The target, a SnoaL-like domain-containing protein from Gammaproteobacteria: MDKVEIVKTLWSKFSSGDYEGSRPLFSEKLEIVWPTSREYYESVEEFIAVNEIFGKDWTFEIRHVENTGSEGVISIVYVTSPSWPNSFYATSVFTFSLHQIVRMETYWAFEDGQPEWRQGLSKVY

The starting design, a 63-residue minibinder: NEEVEMAARWLRRQLRRIERELREVDPGDEKRRKQLELMLRIIYRFMRRFARRNGLTLEEVVG

Modelled complex:
């Protein structure tokens, strides 16, 4: 399975709430990093448990998935839940070894409105 | 503030769900039981940090 398809499979499993089904995509020697909040995980067990804590009503809508070189993939997903008022963009940089994810860096960005102090300066959509 | 209160309520809902699932887990499903126990440890660690950052006690966050 090519690396882009692995990442698409990960987000499909996440969107269906099948976090355990994503386990085979990860290496046992895994680093997961969330630089925006300065958080990290060193085991797939903890990463799956954290997602199970957040629950299974999250949707991970793929906006982009692209190769970033021979061992890298970047994805951008739009993340929503009916139980949470905020939405997120997650930009994830994946590093592979032997067709398994060995590192996943996810940069969270809250979907926000145009700040009041600059209303009218740019068009909104 | 409202954002802190909303987050605390959301965390309590997740905690109550995990506790219920742990009470209801099949006795023979050792894998799921261990996963739920790990989830409990993680969410309590998170709630303690959340309380500290927001000037709350753990009891105020857990409810």
């Amino acid at each position: 399975m090519d690396k882009v398809e692995i990442v698409k499979t990960l987000w499909s499993k996440f969107s269906s709430g099948d976090y355990e089904g994503s386990r085979p995509l990860f290496s046992e020697k895994l680093e997961i990093v969330w630089p925006t909040s300065r958080e990290y995980y060193e085991s797939v067990e903890e990463f799956i448990a954290v997602n199970e804590i957040f629950g299974k009503d999250w949707t991970f809508e793929i906006r982009h998935v692209e190769n970033t070189g021979s061992e890298g993939v970047i994805s951008i997903v739009y993340v929503t839940s009916p139980s949470w008022p905020n939405s997120f963009y997650a930009t994830s940089v994946f590093t592979f070894s032997l067709h398994q994810i060995v590192r996943m860096e996810t940069y969270w960005a809250f979907e926000d409105g145009q700040p009041e102090w600059r209303q009218g300066l740019s068009k909104v959509y | 503030n409202e954002e802190v209160e909303m987050a605390a309520r959301w965390l309590r809902r997740q905690l109550r769900r995990i506790e219920r699932e742990l009470r209801e887990v099949d006795p023979g499903d050792e894998k799921r039981r261990k996963q739920l126990e790990l989830m409990l440890r993680i969410i309590y660690r998170f709630m303690r940090r959340f309380a500290r950052r927001n000037g709350l006690t753990l009891e105020e966050v857990v409810g």

The site centres on a target helix where nonpolar Ala49, Val50, Ile53 and Phe54 lie among acidic Glu45, Glu46 and Glu52. Target Glu20 and a loop bearing Trp84 flank this patch, and the binder meets it with two helices. All structures and effects described here are model predictions, untested by experiment.

## Candidate 1

The starting design, the current lead, receives Q14K, K31D and L38Y. On binder helix 1, Gln14 grazes target Ile53 and Phe54; on helix 2, Lys31 pairs with target Glu20 and Leu38 rests against target Ala49. Relative to the lead, this candidate probably binds far worse. No reliable pose emerges. Aspartate may repel Glu20, or tyrosine may crowd Ala49.

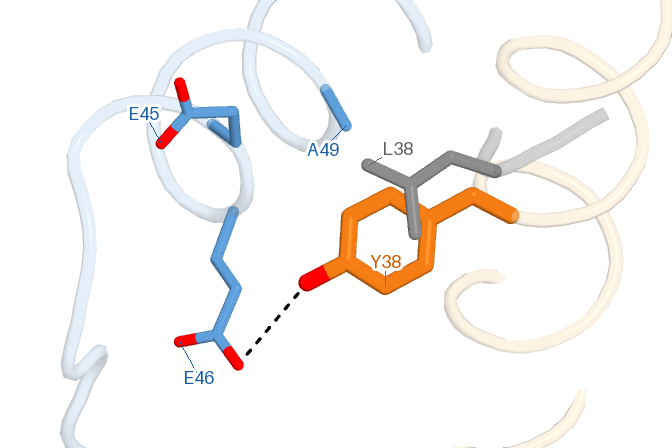
L38Y, with the old side chain gray, the new one orange, and target Glu45, Glu46 and Ala49 blue. Here and below, any dashes link polar atoms that lie close in one sampled model; some don't hold up in repeat predictions, and the text doesn't count them.

## Candidate 2

I43L alters a helix 2 contact with target Ile53. The predicted call is reduced binding. Leucine still meets Ile53, but binder Met6 leaves target Trp84 and binder Lys31 loses its salt bridge, suggesting that the different branching shifts the binder.

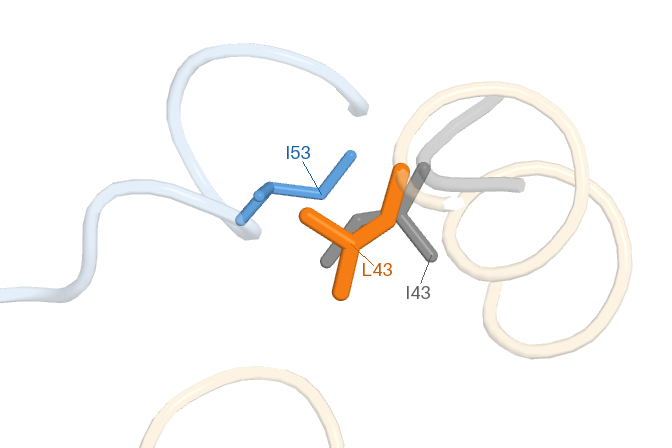
I43L beside target Ile53.

## Candidate 3

R32T replaces a helix 2 arginine that brushes target Glu52. Following the swap, the modelled complex is about equally stable. Threonine makes no lasting contact, while binder Phe46 gains one with target Val50. The arginine apparently contributes little here.

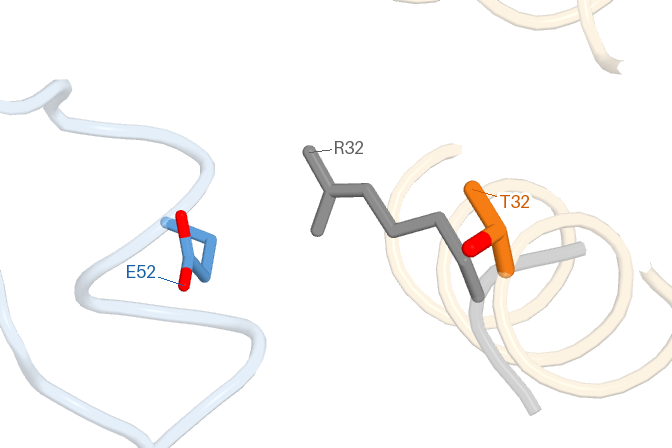
R32T beside target Glu52.

## Candidate 4

K31R changes the binder's partner for target Glu20. Predicted binding is essentially unaltered. Arginine keeps the salt bridge but lies near positively charged target Arg23, so either cation seems adequate.

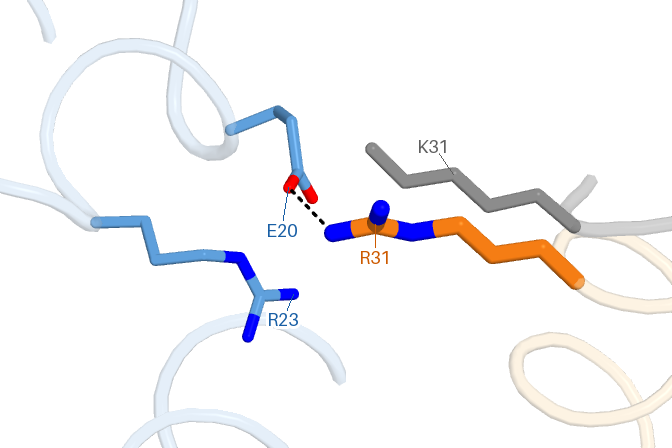
K31R with target Glu20 and Arg23.

## Candidate 5

R13H replaces a helix 1 residue that skims target Ser83. The variant's computed binding parallels the current lead's. Histidine finds no steady partner, suggesting a peripheral position. Binder Phe46 gains contact with target Val50 and Phe54, without evident benefit.

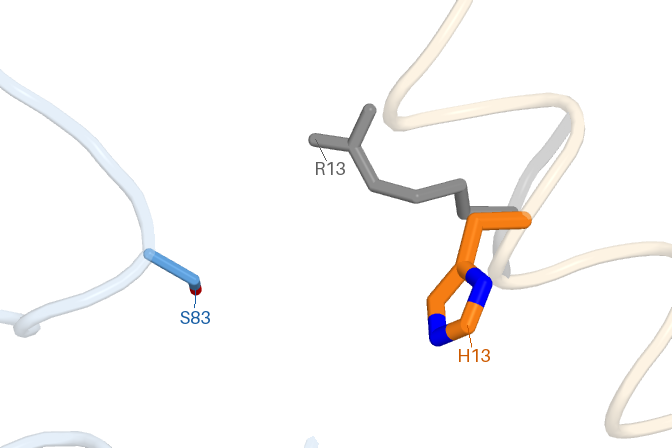
R13H beside target Ser83.

## Candidate 6

Q14N, Q35T and M39Y come together. Besides shortening binder Gln14, they alter two helix 2 residues: Gln35, which grazes target Glu20, Ile48 and Glu52, and Met39, which lies across target Ala49, Glu52 and Ile53. This candidate probably binds far worse than the lead. Its placement is uncertain. A rigid ring may fit poorly where methionine bends, though no swap is isolated.

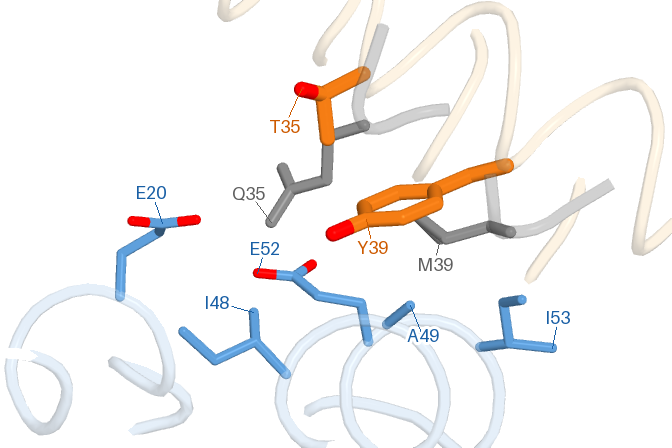
M39Y and Q35T with target Glu20, Ile48, Ala49, Glu52 and Ile53.

## Candidate 7

Q14R, K31R and M39V alter the binder's light touch on target Phe54, its bridge to Glu20 and its packing over Ala49. The prediction is sharply reduced binding, with no dependable pose. Since K31R alone is tolerated, suspicion falls on valine's short reach or arginine's bulk at position 14.

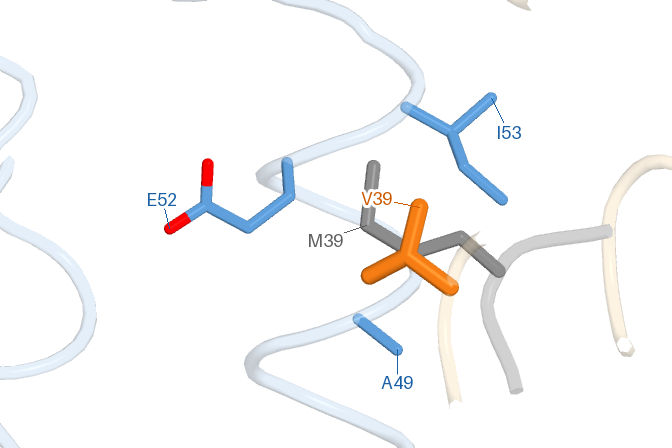
M39V with target Ala49, Glu52 and Ile53.

## Candidate 8

R17K, I42N and I43G all surround target Ile53. Binder Arg17, on helix 1, hydrogen-bonds to the backbone of target Glu52 and Ile53. Both isoleucines press against Ile53, and binder Ile42 also meets target Val50. The modelled complex is much less stable and lacks a settled geometry, plausibly because asparagine and glycine strip away nonpolar cover.

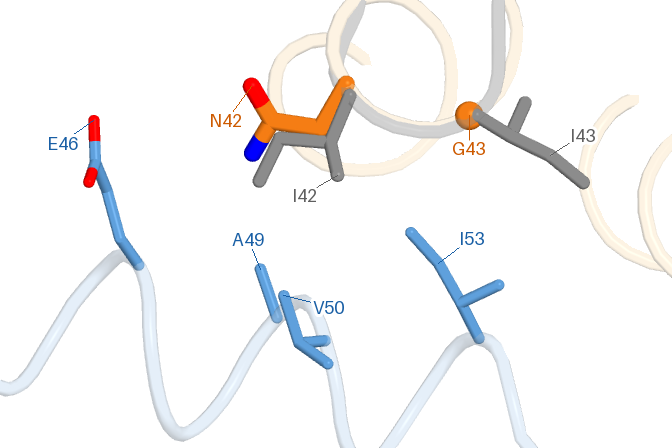
I42N and I43G laid onto the earlier pose, with target Glu46, Ala49, Val50 and Ile53.

## Candidate 9

Q14K alone replaces the glutamine that grazes target Ile53 and Phe54. Predicted binding is enhanced, and this candidate becomes the current lead.

Lysine lies against both residues and hydrogen-bonds to the Phe54 backbone. Its methylene chain likely suits the nonpolar surface, while its charged tip suits the free carbonyls at a helix end. Binder Phe46 gains target Val50 and Phe54, binder Arg49 pairs with target Glu39, and binder Ile42 releases Val50. Candidate 1's decline therefore probably involves its other swaps.

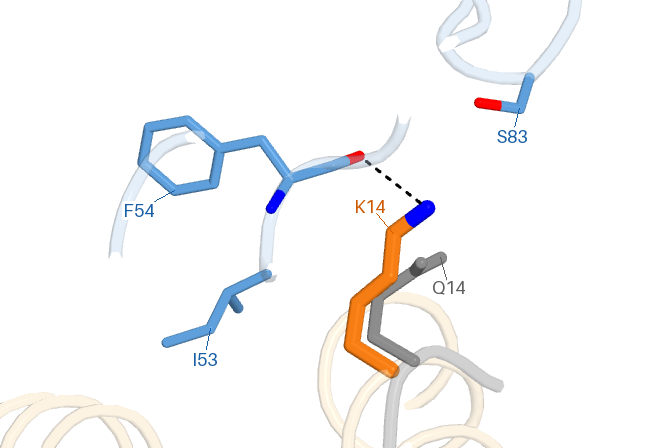
Q14K with target Ile53, Phe54 and Ser83.

## Candidate 10

Q35M replaces the glutamine lightly touching target Glu20, Ile48 and Glu52. In predicted binding, the variant falls far below the new lead. Methionine settles against target Glu45 and Ala49, while binder Trp10 and Leu38 reach target Trp58 and Glu46, respectively. However, binder Lys31 loses its bridge to Glu20, which may outweigh the added packing.

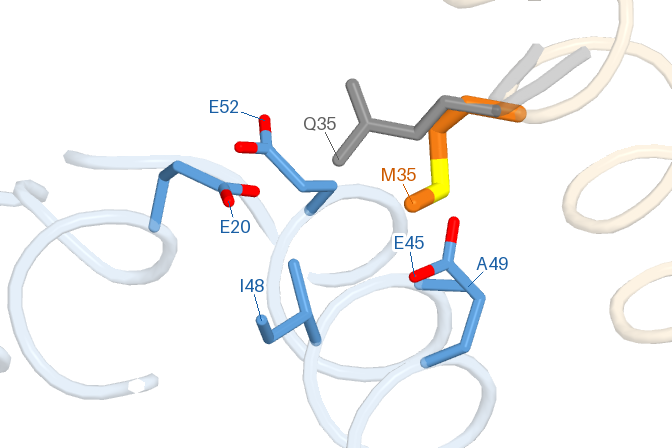
Q35M with target Glu20, Glu45, Ile48, Ala49 and Glu52.

## Candidate 11

M6A, M39L and R45F span both binder helices. Met6 rests on target Trp84 and Pro85, Met39 covers the central target helix, and Arg45 skims target Tyr41. Relative to the lead, this candidate probably binds far worse. No credible pose results; losing the fit of either methionine, or a charge near an acidic surface, could contribute.

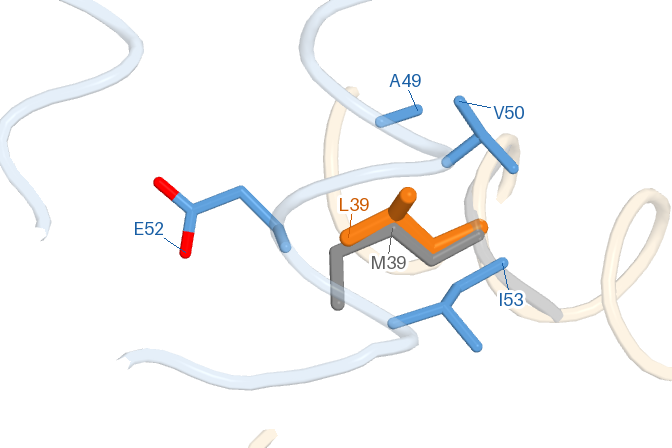
M39L laid onto the earlier pose, with target Ala49, Val50, Glu52 and Ile53.

## Candidate 12

A7I and W10Y on helix 1 accompany M39W at the centre of the interface. Binder Ala7 brushes target Trp84, and binder Trp10 contacts target Phe54 and Trp84. The predicted call is greatly reduced binding, without a trustworthy pose. Added bulk at 7 or 39, or the smaller ring at 10, may spoil the fit.

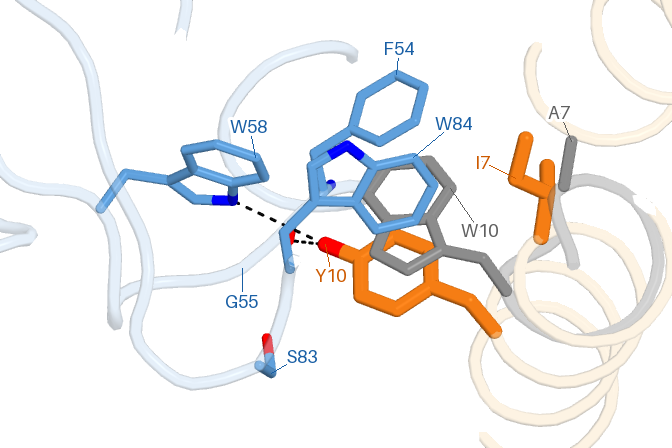
W10Y and A7I with target Phe54, Gly55, Trp58, Ser83 and Trp84.

## Candidate 13

R17I, Q35M and F46W replace the binder's backbone-bonding Arg17, its lightly engaged Gln35, and Phe46, which covers target Val50 and Phe54 from helix 2. Following these swaps, the modelled complex is more stable, and all three join Q14K in the current lead.

Binder Trp46 spans target Val50, Ile53 and Phe54, binder Met35 meets target Glu45, Ile48 and Ala49, and binder Ile17 has no steady partner. Binder Lys14 adds a backbone bond to Ile53, and binder Arg32 pairs with target Glu52, though near target Lys56. Binder Met6 and Ile43 lose their packing.

The broader ring may cover the nonpolar patch better, and Met35 now coexists with the bridge to target Glu20. Context evidently matters for Q35M, but no single swap can take the credit.

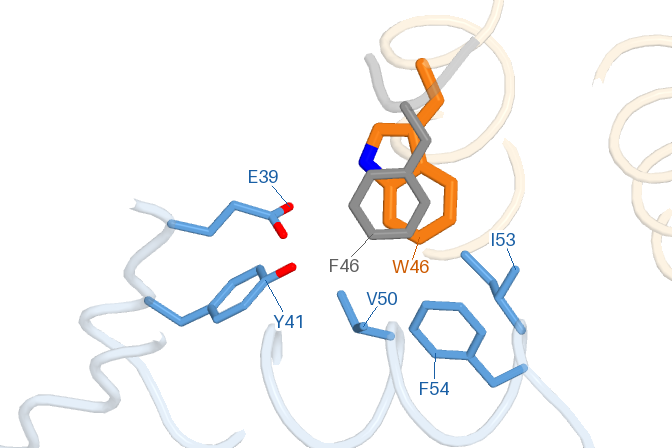
F46W with target Glu39, Tyr41, Val50, Ile53 and Phe54.

## Candidate 14

L38M, M39V and W46R alter binder Leu38, now against target Glu45 and Ala49, and two residues covering target Ile53. Predicted binding is greatly reduced, and the pose is unresolved. Arginine would bring charge onto a nonpolar patch, while valine may leave a gap.

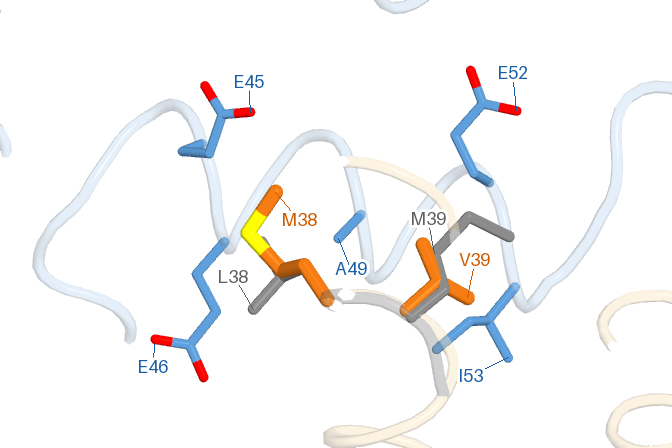
M39V and L38M laid onto the earlier pose, with target Glu45, Glu46, Ala49, Glu52 and Ile53.

## Candidate 15

L38E, I42V and R45K change binder Leu38 beside target Glu45 and Ala49, binder Ile42 on target Ile53, and binder Arg45, now paired with target Glu46. The variant's computed binding trails the lead's by far, with no convincing pose. Glutamate among acidic neighbours is a plausible cause, although the two conservative swaps may also matter.

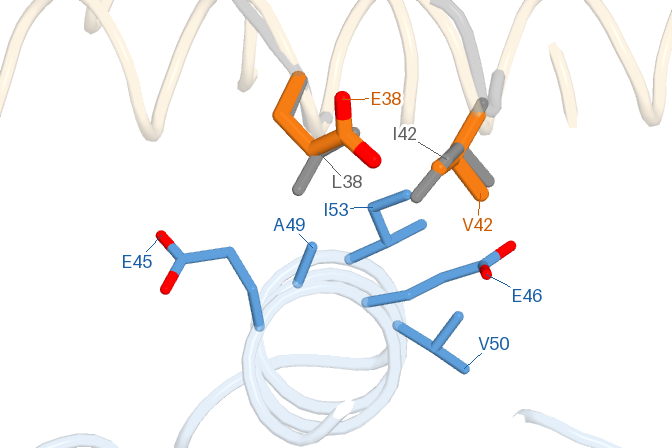
I42V and L38E laid onto the earlier pose, with target Glu45, Glu46, Ala49, Val50 and Ile53.

## Candidate 16

L56I alters a binder loop residue with no lasting target contact. It probably binds about the same as the lead and is not kept. Isoleucine is equally unengaged, which likely explains the indifference.

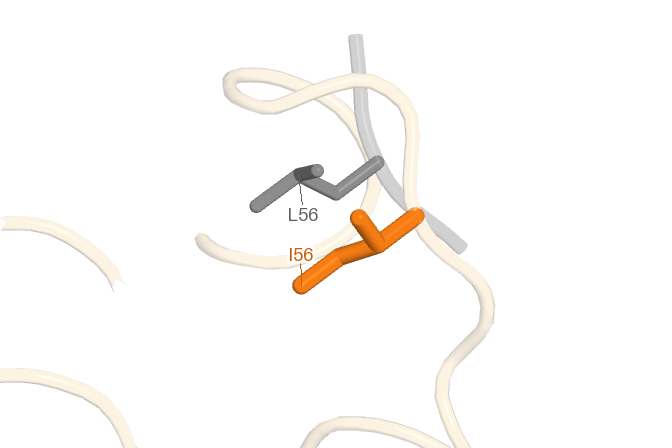
L56I, with no target residue close enough to draw.

## Candidate 17

M35Y replaces the methionine lying against target Glu45, Ile48 and Ala49. The complex is predicted to be far less stable and has no well-defined arrangement. Tyrosine is probably too bulky and rigid for a space that can hold glutamine or methionine.

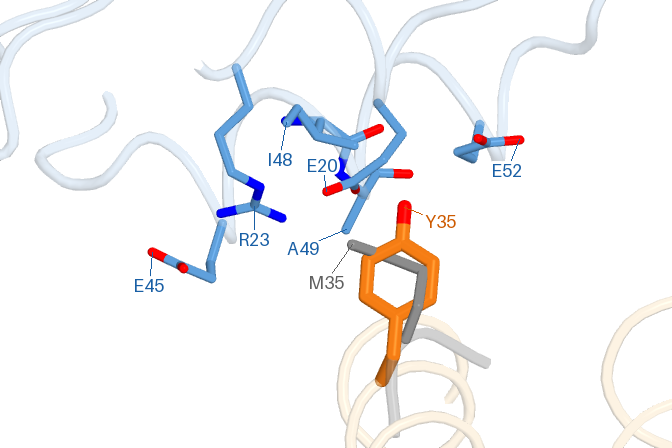
M35Y with target Glu20, Arg23, Glu45, Ile48, Ala49 and Glu52.

## The resulting design

Candidate 13 is the best overall, carrying Q14K, R17I, Q35M and F46W, and is predicted to bind far better than the start.

Its sequence: NEEVEMAARWLRRKLRIIERELREVDPGDEKRRKMLELMLRIIYRWMRRFARRNGLTLEEVVG

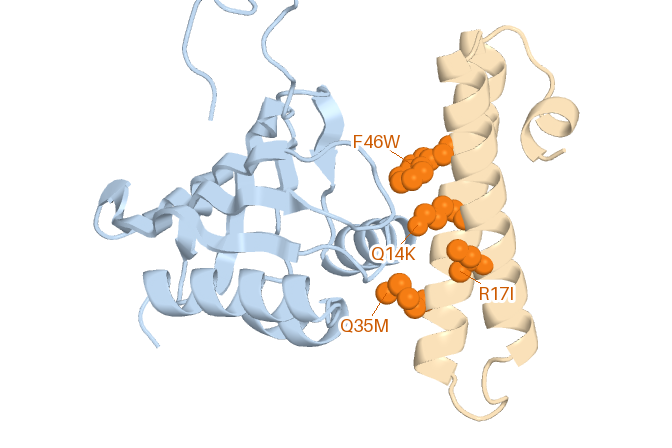
The final complex, with the target pale blue, the binder pale orange, and side chains that differ from the start as orange spheres.

The predictions favor nonpolar cover for the target helix from binder Leu38, Met39, Ile42 and Trp46, with Trp10 reaching target Phe54 and Trp84, although the evidence for each comes from contacts and combined swaps. The clearest single gain is lysine at 14, which joins packing to backbone hydrogen bonding. Flexible methionine at 35 is favored only in company with R17I and F46W.

Around this core, the favored design sets cations at binder positions 31, 32 and 45 against target Glu20, Glu52 and Glu46, with lysine or arginine serving at 31. The predictions disfavor tyrosine at 35 and leucine at 43 and, less directly, replacing Met39, putting polar groups on the nonpolar patch, or facing the target's glutamates with acidic side chains.